# Mutating a minibinder against 2-dehydro-3-deoxyphosphogluconate aldolase

The target is 2-dehydro-3-deoxyphosphogluconate aldolase from Eubacteriales.

Target sequence: MQNLSRQETAELILREGLIAIFRHVAEEQLFRTTEVFLQSGITVAEVTLNTSGALELLGKMTQKFGGEMLVGAGTVTTAEGVRQAVEAGARFIVSPTMVPEVIKACQELGVVAVPGALTPTEISQACNLGAEIIKVFPANSLGPSYFKEIRGPLTDVNLAAVGGITLENGGAFLVAGAKVLGVGSSLVSQRLIQQGDWEQLGLLAKQFKALVSGGR

Starting binder: MSRSEELYEEFEERMRELARLYRRVYDRNGGGGSPEDEEELLRLYRRAIRAYQEYDEEVEREERRRRRRR

Modelled complex:
């Protein structure tokens, strides 16, 4: 996973169709959860930089799992944040909004940018700067119809639906044209992790994997 | 109501405002708005995202406090 080109990294994300989002997770739980996710076929994950100790966690995660899991950094808002995350081993960078200097830093460092953007104009601008995948957040509040509307004028754009995605609604976003689901608490379940219910976490992960693999 | 719950409600309120403006702009014109309408949509959206970021940061602070008490 660590030796992929930027283009190969983007293609892997699009092929897998799922990004597991680790936010507010302690180190011990992160590693055990990652093992369960790998065993369940989930191979793309991000660690949000506003998580306590995020850069250290990112470095340890890439050292331990970077051969099997594509690891990125989320909630990145500055070019310096990009450099720090890439130094720690991140292969893709997710920003909450469209920030041109973040996209440019990703190009300079050879990693994938997944910028947040709302309007067709903003999405087009991000693509012109070199972004191959555009995050639309919060997806559930906007609804699947928003994705259909964007896809009308922008048929070639790869959209990631992030925010409020569940097993129940994820299919509707895929049908509406999302290429990737970014899933946080519905997949990275604090309840199951804190209870140590690794069997149920694995079953949940397999359900999300089947969702993004089914009908593709 | 906890501080993070208050912040999440503010985020939700910002998103409801955005959704109402979106419907006015695109339902009225059959799927297209003026550049001025797009600028207003983006401004509201950025406010909503900032509200979410404040919520997310407060959740992290609350989680750290809970872990220390355990």
């Amino acid at each position: 996973m660590q030796n992929l080109s930027r283009q190969e990294t983007a293609e892997l994300i699009l092929r897998e169709g799922l990004i597991a989002i680790f936010r507010h997770v302690a180190e011990e739980q992160l590693f055990r959860t990652t093992e369960v996710f790998l065993q369940s076929g989930i191979t793309v994950a991000e660690v949000t930089l506003n998580t306590s100790g995020a850069l250290e966690l990112l470095g340890k995660m890439t050292q331990k799992f970077g051969g099997e899991m594509l690891v990125g950094a989320g909630t990145v808002t500055t070019a310096e944040g990009v450099r720090q995350a890439v130094e720690a081993g991140a292969r893709f960078i997710v920003s909450p909004t469209m920030v041109p200097e973040v996209i440019k830093a990703c190009q300079e460092l050879g990693v994938v940018a997944v910028p947040g953007a709302l309007t067709p104009t903003e999405i087009s601008q991000a693509c012109n700067l070199g972004a191959e995948i555009i995050k639309v957040f919060p997806a559930n509040s906007l609804g699947p119809s928003y994705f259909k509307e964007i896809r009308g004028p922008l048929t070639d754009v790869n959209l990631a639906a992030v925010g409020g995605i569940t097993l129940e609604n994820g299919g509707a976003f895929l049908v509406a044209g999302a290429k990737v689901l970014g899933v946080g608490s519905s997949l990275v379940s604090q309840r199951l992790i804190q209870q140590g219910d690794w069997e149920q976490l694995g079953l949940l992960a397999k359900q999300f994997k089947a969702l993004v693999s089914g009908g593709r | 109501m906890s501080r993070s719950e208050e912040l999440y409600e503010e985020f939700e309120e910002r998103m409801r405002e955005l959704a109402r403006l979106y419907r006015r702009v695109y339902d009225r014109n059959g799927g297209g708005g003026s550049p001025e309408d797009e600028e207003e949509l983006l401004r509201l959206y950025r406010r909503a995202i900032r509200a979410y970021q404040e919520y997310d940061e407060e959740v992290e602070r609350e989680e750290r406090r809970r872990r220390r008490r355990r």

Every structure and outcome described here is a computed prediction, and none is an experimental measurement.

## E38R + E60T + R66K

This variant underperforms the starting design in silico. All three mutations sit on the binder's second helix. E38 originally hydrogen bonds to the target's T119 and T121, while E60 hydrogen bonds to the target's H24 and the backbone of S52. R66 only grazes the target. Reversing one glutamate's charge and shortening the other could disrupt both sites, but the variant has no reliable pose in which to check.

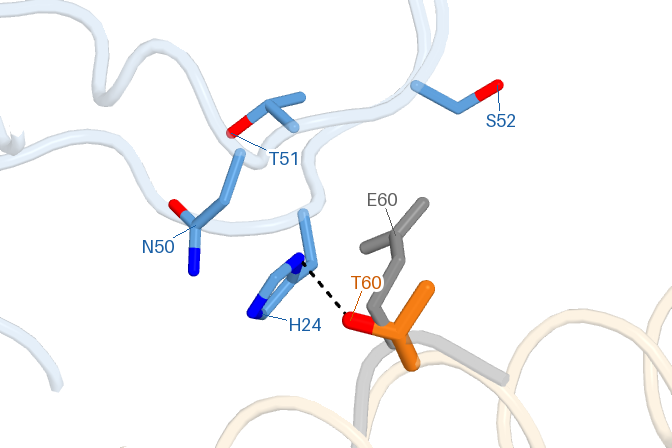
E60T beside target residues H24, N50, T51 and S52, with the old side chain in gray, the new one in orange and the target's residues in blue. Dashes in these pictures mark polar contacts in a single prediction; the text goes by what most predictions agree on, which may be fewer bonds.

## D27F

Predicted binding is essentially unchanged. Neither aspartate nor phenylalanine makes steady target contact from this first-helix position, so the ring gains nothing. The binder's Y22 loses its hydrogen bond to the target's E149, at no evident cost.

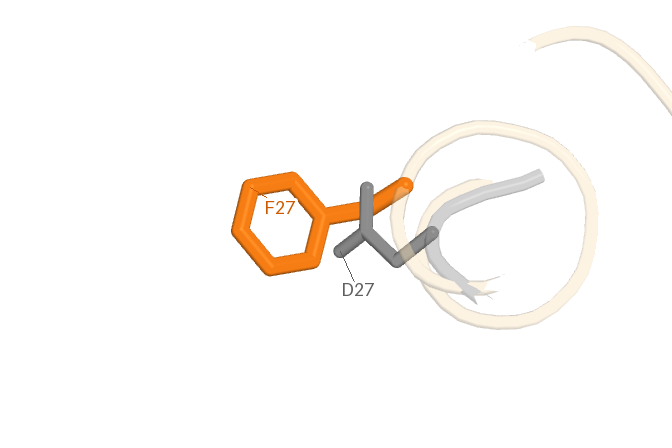
D27F, with no target residue near enough to be drawn.

## Y45N + D56P + E57R

Predicted binding is reduced, and the binder cannot be placed with confidence. On the second helix, Y45 lay against the target's L118 and F137 and hydrogen bonded to the F137 backbone. D56 formed a salt bridge with the target's R23 and hydrogen bonds with H24 and N50, while E57 was marginal. Proline removes the charge at 56 and tends to distort helices, making it a plausible culprit, though the mutations are not separated.

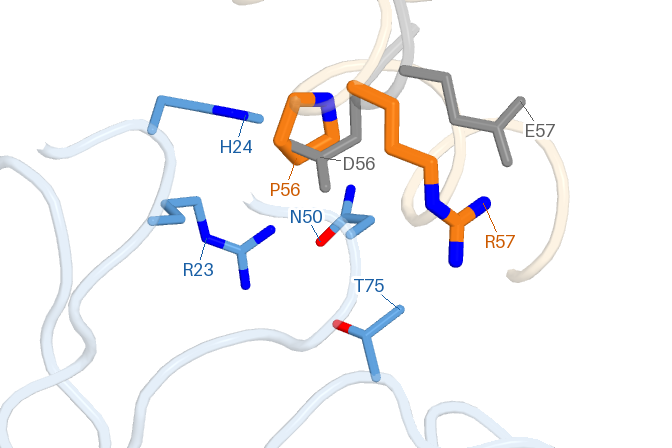
D56P + E57R laid onto the earlier design's pose, with target residues R23, H24, N50 and T75.

## Y22E + E38I + R66K

The starting design outperforms this variant in silico. The binder's Y22 rests on the target's Y146 and hydrogen bonds to E149, so a glutamate there may introduce charge repulsion. Isoleucine at 38 cannot make the side-chain hydrogen bonds to the target's T119 and T121. With no dependable pose, either explanation remains an inference.

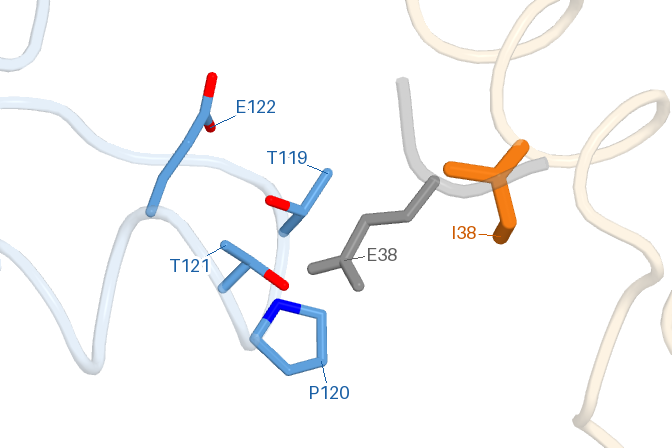
E38I near target residues T119, P120, T121 and E122.

## Y52F + Q53I + V59A

Predicted binding is improved, and this variant becomes the current lead. All three positions lie on the second helix. F52 keeps the ring contact with the target's F137 without the tyrosine hydroxyl. Q53 hardly reached the target, whereas I53 nestles against its T75 and P96. A59 gives up valine's contact with the target's H24, and the binder's E57 now meets the target's N50.

Better nonpolar packing at 53 is an appealing explanation, but the gain belongs to the three mutations together.

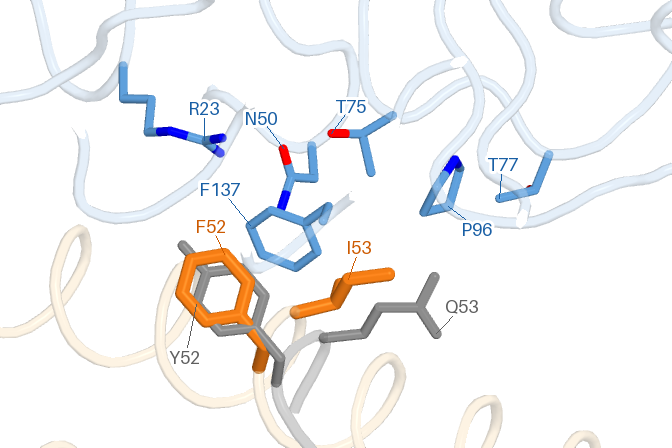
Y52F + Q53I among target residues R23, N50, T75, T77, P96 and F137.

## L18Y + I49F + I53V

This combination underperforms the current lead by a wide margin in silico, with no credible pose. In the lead, L18 on the first helix touches the target's L118, and I49 sits against the target's P96, T97 and F137. Aromatic rings may be too bulky for these spots, while valine at 53 shortens the reach toward the target's T75 and P96.

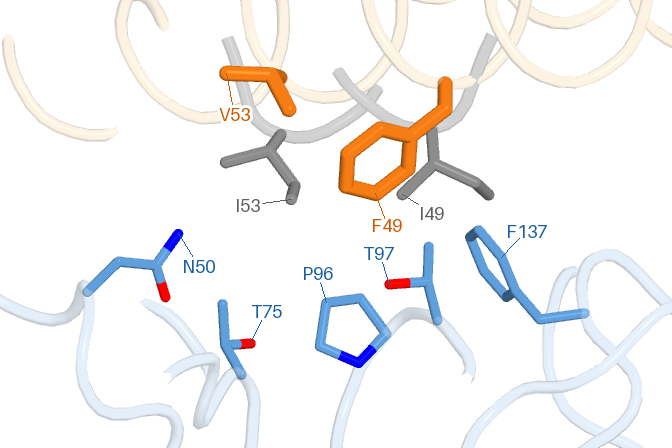
I49F + I53V with target residues N50, T75, P96, T97 and F137.

## Y26G + I53P + E60F

Predicted binding is sharply reduced, and the pose becomes uncertain. The binder's Y26 had no steady target contact, but glycine could loosen the first helix, just as proline at 53 could kink the second. F60 also replaces an acid with a large nonpolar ring beside the target's polar H24 and S52. Any of these could contribute.

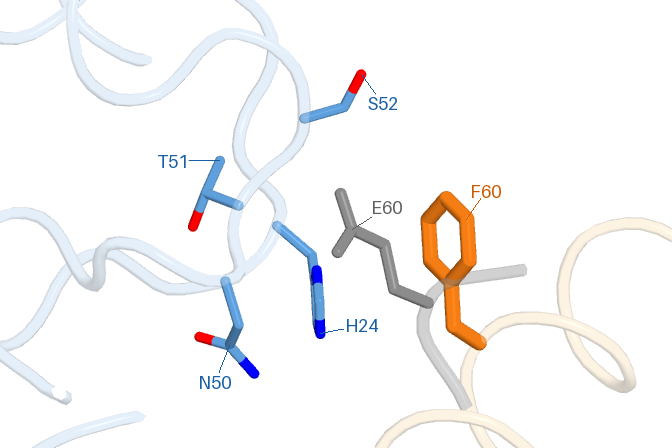
E60F next to target residues H24, N50, T51 and S52.

## Y22F + R46S + I49V

The variant underperforms the current lead in silico, though it retains a pose. F22 still lies on the target's Y146, and V49 still touches the target's P96, T97 and F137. The clearest loss is on the second helix, where R46 formed a salt bridge with the target's E122 and serine makes no steady contact. That may matter, as may the smaller side chain at 49.

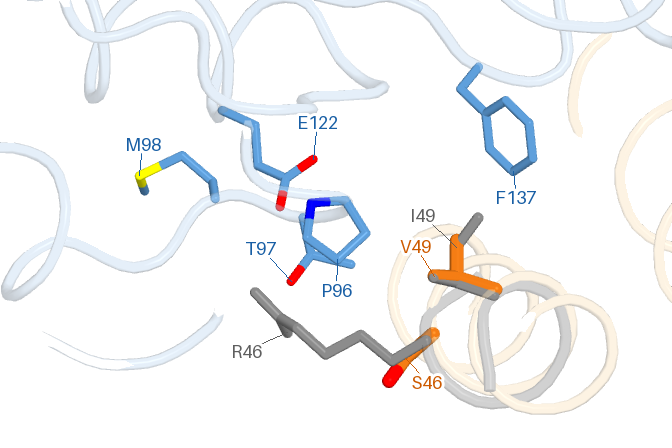
I49V + R46S with target residues P96, T97, M98, E122 and F137.

## Y45H

Predicted binding is greatly improved, and this single mutant takes over as the current lead. Like tyrosine, histidine contacts the target's L118 and hydrogen bonds to the F137 backbone. It no longer packs against F137, while the binder's M15 regains a contact with the target's S141.

The contacts alone do not explain so large a gain. One possibility is that the shorter ring supplies the same hydrogen bond with less crowding, letting the binder settle better against the target's loops.

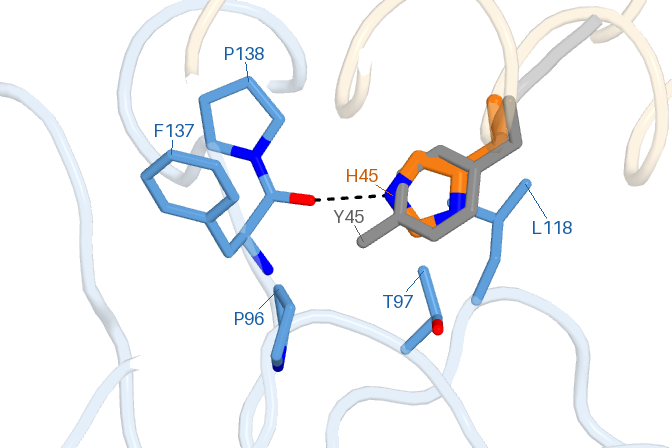
Y45H among target residues P96, T97, L118, F137 and P138.

## Y8E + Y22V + E60D

Predicted binding stays about level, so the current lead is kept. Binder position 8 makes no steady contact before or after. V22 gives up tyrosine's contacts with the target's E149 but touches L142 and Y146, and the binder's Y26 also reaches Y146. D60 keeps the acidic charge beside the target's H24 and adds contact with T51. The first helix appears to trade some contacts for others without net benefit.

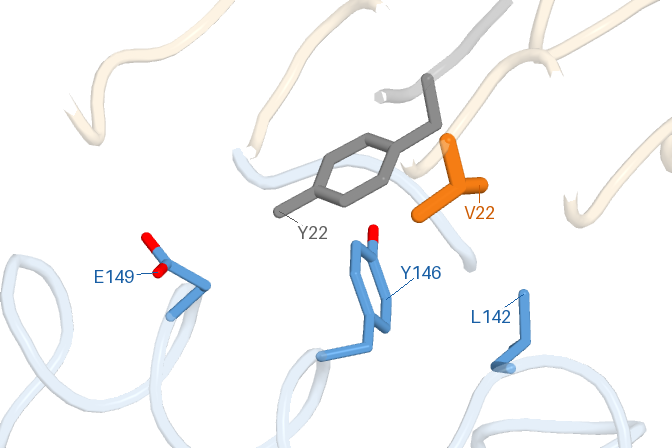
Y22V facing target residues L142, Y146 and E149.

## E38M + E60L + R64M

In silico, this variant severely underperforms the current lead and yields no trustworthy pose. Three charged residues on the second helix become nonpolar. E38 hydrogen bonded to the target's T119, E60 lay against H24, and R64 just brushed S52. Hydrophobic side chains probably suit these polar patches poorly, although their individual effects are unknown.

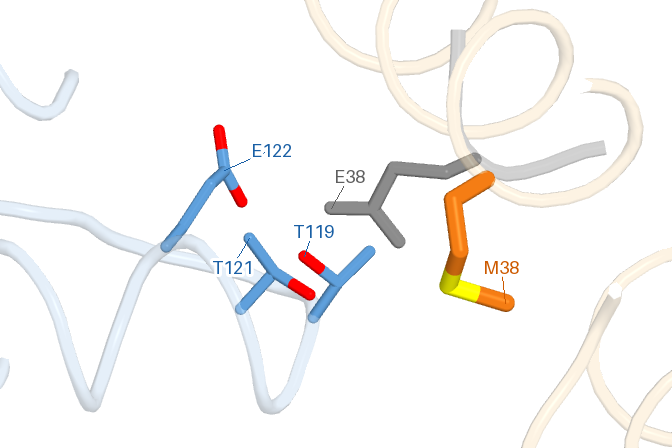
E38M beside target residues T119, T121 and E122.

## I49V

On its own, this mutation reduces predicted binding. Valine touches the same target residues as isoleucine (P96, T97 and F137), but with one less carbon it probably fills the space less well. Elsewhere, the binder's R23 loses a salt bridge to the target's E149, and its R64 gains a hydrogen bond to the target's S52. The result suggests that I49V also contributed to the setback with Y22F + R46S + I49V.

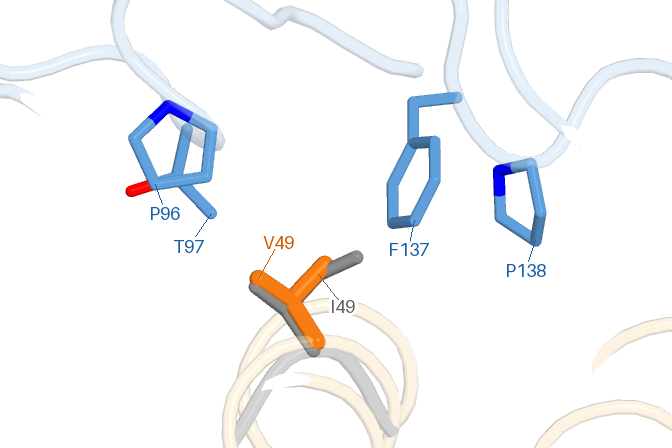
I49V against target residues P96, T97, F137 and P138.

## D27F

Made in the current lead, this mutation strongly reduces predicted binding. F27 now touches the target's E149, while the binder's R23 loses its salt bridge to that glutamate and the binder's Y26 loses contact with it too. The ring may be displacing better partners. Since D27F was neutral in the starting design, where it made no steady contact, its cost appears to depend on the surrounding design.

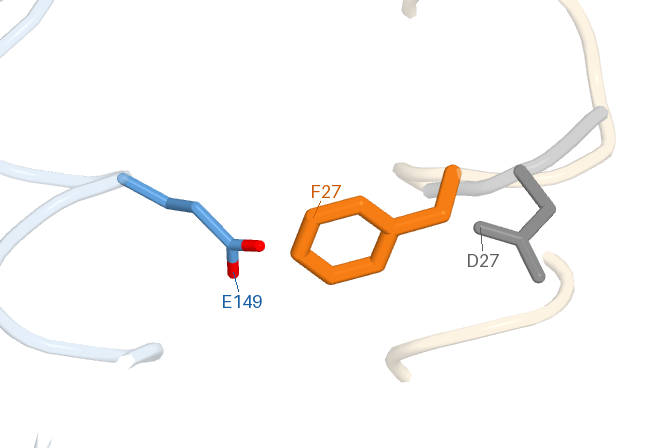
D27F alongside the target's E149.

## R23Q + I49V + R67L

The current lead outperforms this variant in silico. Glutamine at binder position 23 cannot keep the salt bridge to the target's E149, and the binder's Y26 loses that contact as well. L67 drops a faint contact with the target's Q194. Because I49V is unfavorable alone, the result does not establish a cost for either arginine mutation.

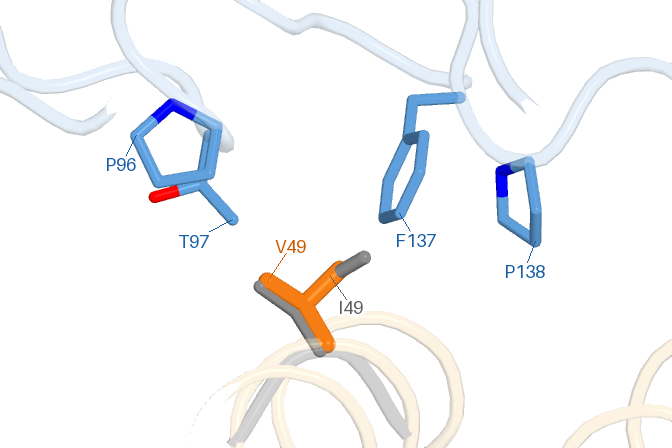
I49V with target residues P96, T97, F137 and P138.

## Y22F + E57Q + E60L

Predicted binding is much reduced, and no convincing pose emerges. F22 lacks the hydroxyl that bonded to the target's E149. Q57 neutralizes a glutamate that hydrogen bonded to the target's N50, and L60 removes the acid next to the target's H24. The Y22 hydrogen bond has been lost before without penalty, which points suspicion toward the two acidic positions.

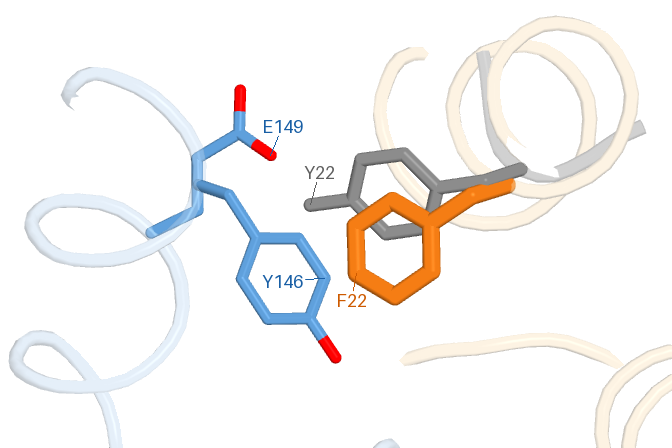
Y22F near target residues Y146 and E149.

## M15A + E60D + R68A

This variant outperforms the current lead in silico and replaces it. On the first helix, M15 lay against the target's P138, S141 and L142, whereas alanine only skims P138 and S141. Its neighbors rearrange: the binder's F11 reaches the target's F137, and its L18 and Y22 meet L142, with L18 leaving L118. D60 touches the target's H24 and T51, and position 68 stays out of contact.

Removing methionine's bulk may let the helix seat differently, but none of these mutations is tested alone.

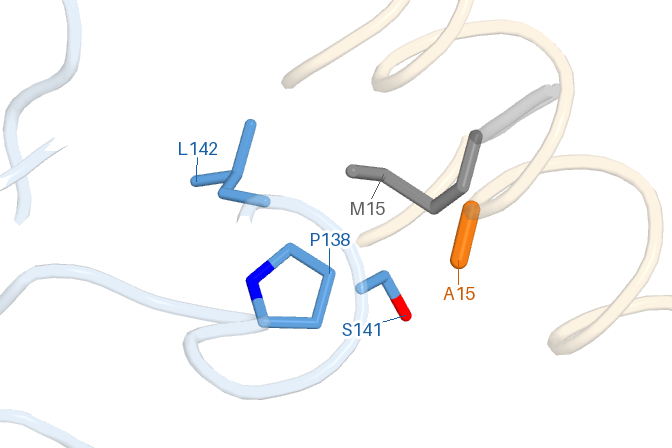
M15A beside target residues P138, S141 and L142.

## D27F + E36A + R70Q

Predicted binding is about the same, and the current lead stays. Binder positions 36 and 70 make no steady contact in either form. F27 again meets the target's E149, and the binder's Y22 loses its hydrogen bond there. This lead has no steady salt bridge from its R23 to lose, which might explain the milder result, though the accompanying mutations could also matter.

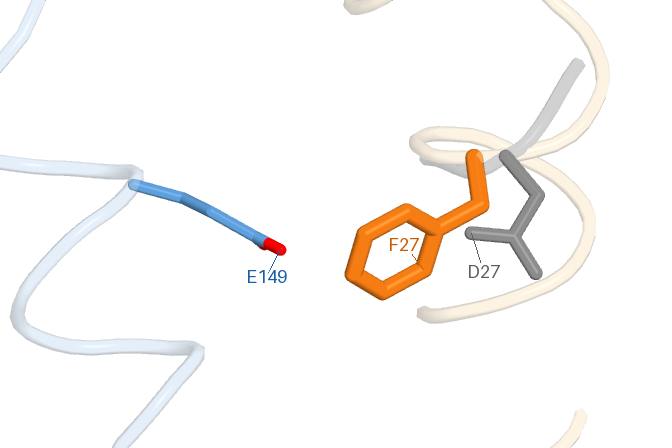
D27F next to the target's E149.

## Y22V

Predicted binding is effectively unchanged, so the mutation is not carried forward. Valine keeps contact with the target's L142 and Y146 but loses E149, and the binder's Y26 picks up Y146. Nonpolar contact with this target helix seems sufficient at position 22, even without the hydrogen bond.

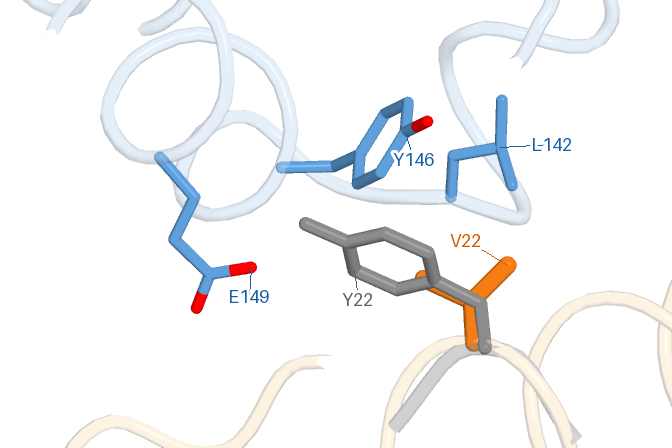
Y22V against target residues L142, Y146 and E149.

## The final design

The best design carries M15A + Y45H + Y52F + Q53I + V59A + E60D + R68A. It far outperforms the starting binder in silico, and its interface is predicted with confidence.

Final binder: MSRSEELYEEFEERARELARLYRRVYDRNGGGGSPEDEEELLRLHRRAIRAFIEYDEEADREERRRRARR

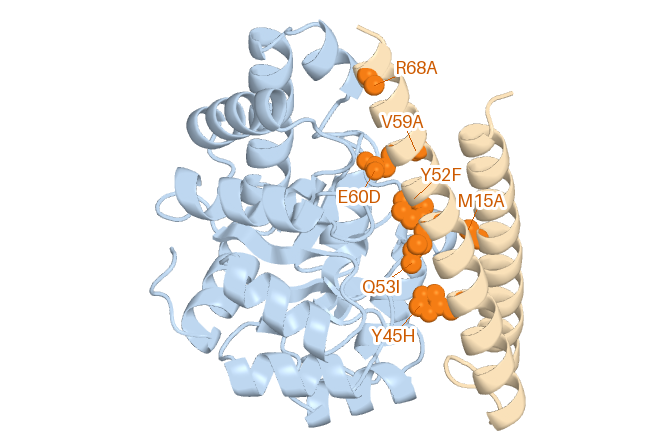
The final complex, with the target in pale blue, the binder in pale orange and the side chains that differ from the start as orange spheres.

## What this target wants from a binder

The predictions favor a closely fitted center on the binder's second helix, facing the target's loops around P96, L118 and F137. The best-supported choices are histidine at 45, hydrogen bonding to the F137 backbone, and isoleucine rather than valine at 49. The binder's F52 and I53 extend this nonpolar patch, though they were only introduced as part of a group.

On either side, the predictions favor charged side chains. The binder's E38 bonds to the target's T119, and its R46 pairs with E122. Farther along, its D56, E57 and D60 meet the target's R23, H24, N50 and T51. Every variant that removed the acid at 38, 56 or 60 lost its pose, although each carried other mutations too.

On the first helix, the favored design has F11 against the target's F137 and P138, a small residue at 15, L18 on the target's L142, and tyrosine or valine at 22 against L142 and Y146. Phenylalanine at 27 is best avoided, since it never improves predicted binding and can reduce it sharply. Combinations that put proline or glycine within the helices, or larger rings at 18 and 49, are also disfavored.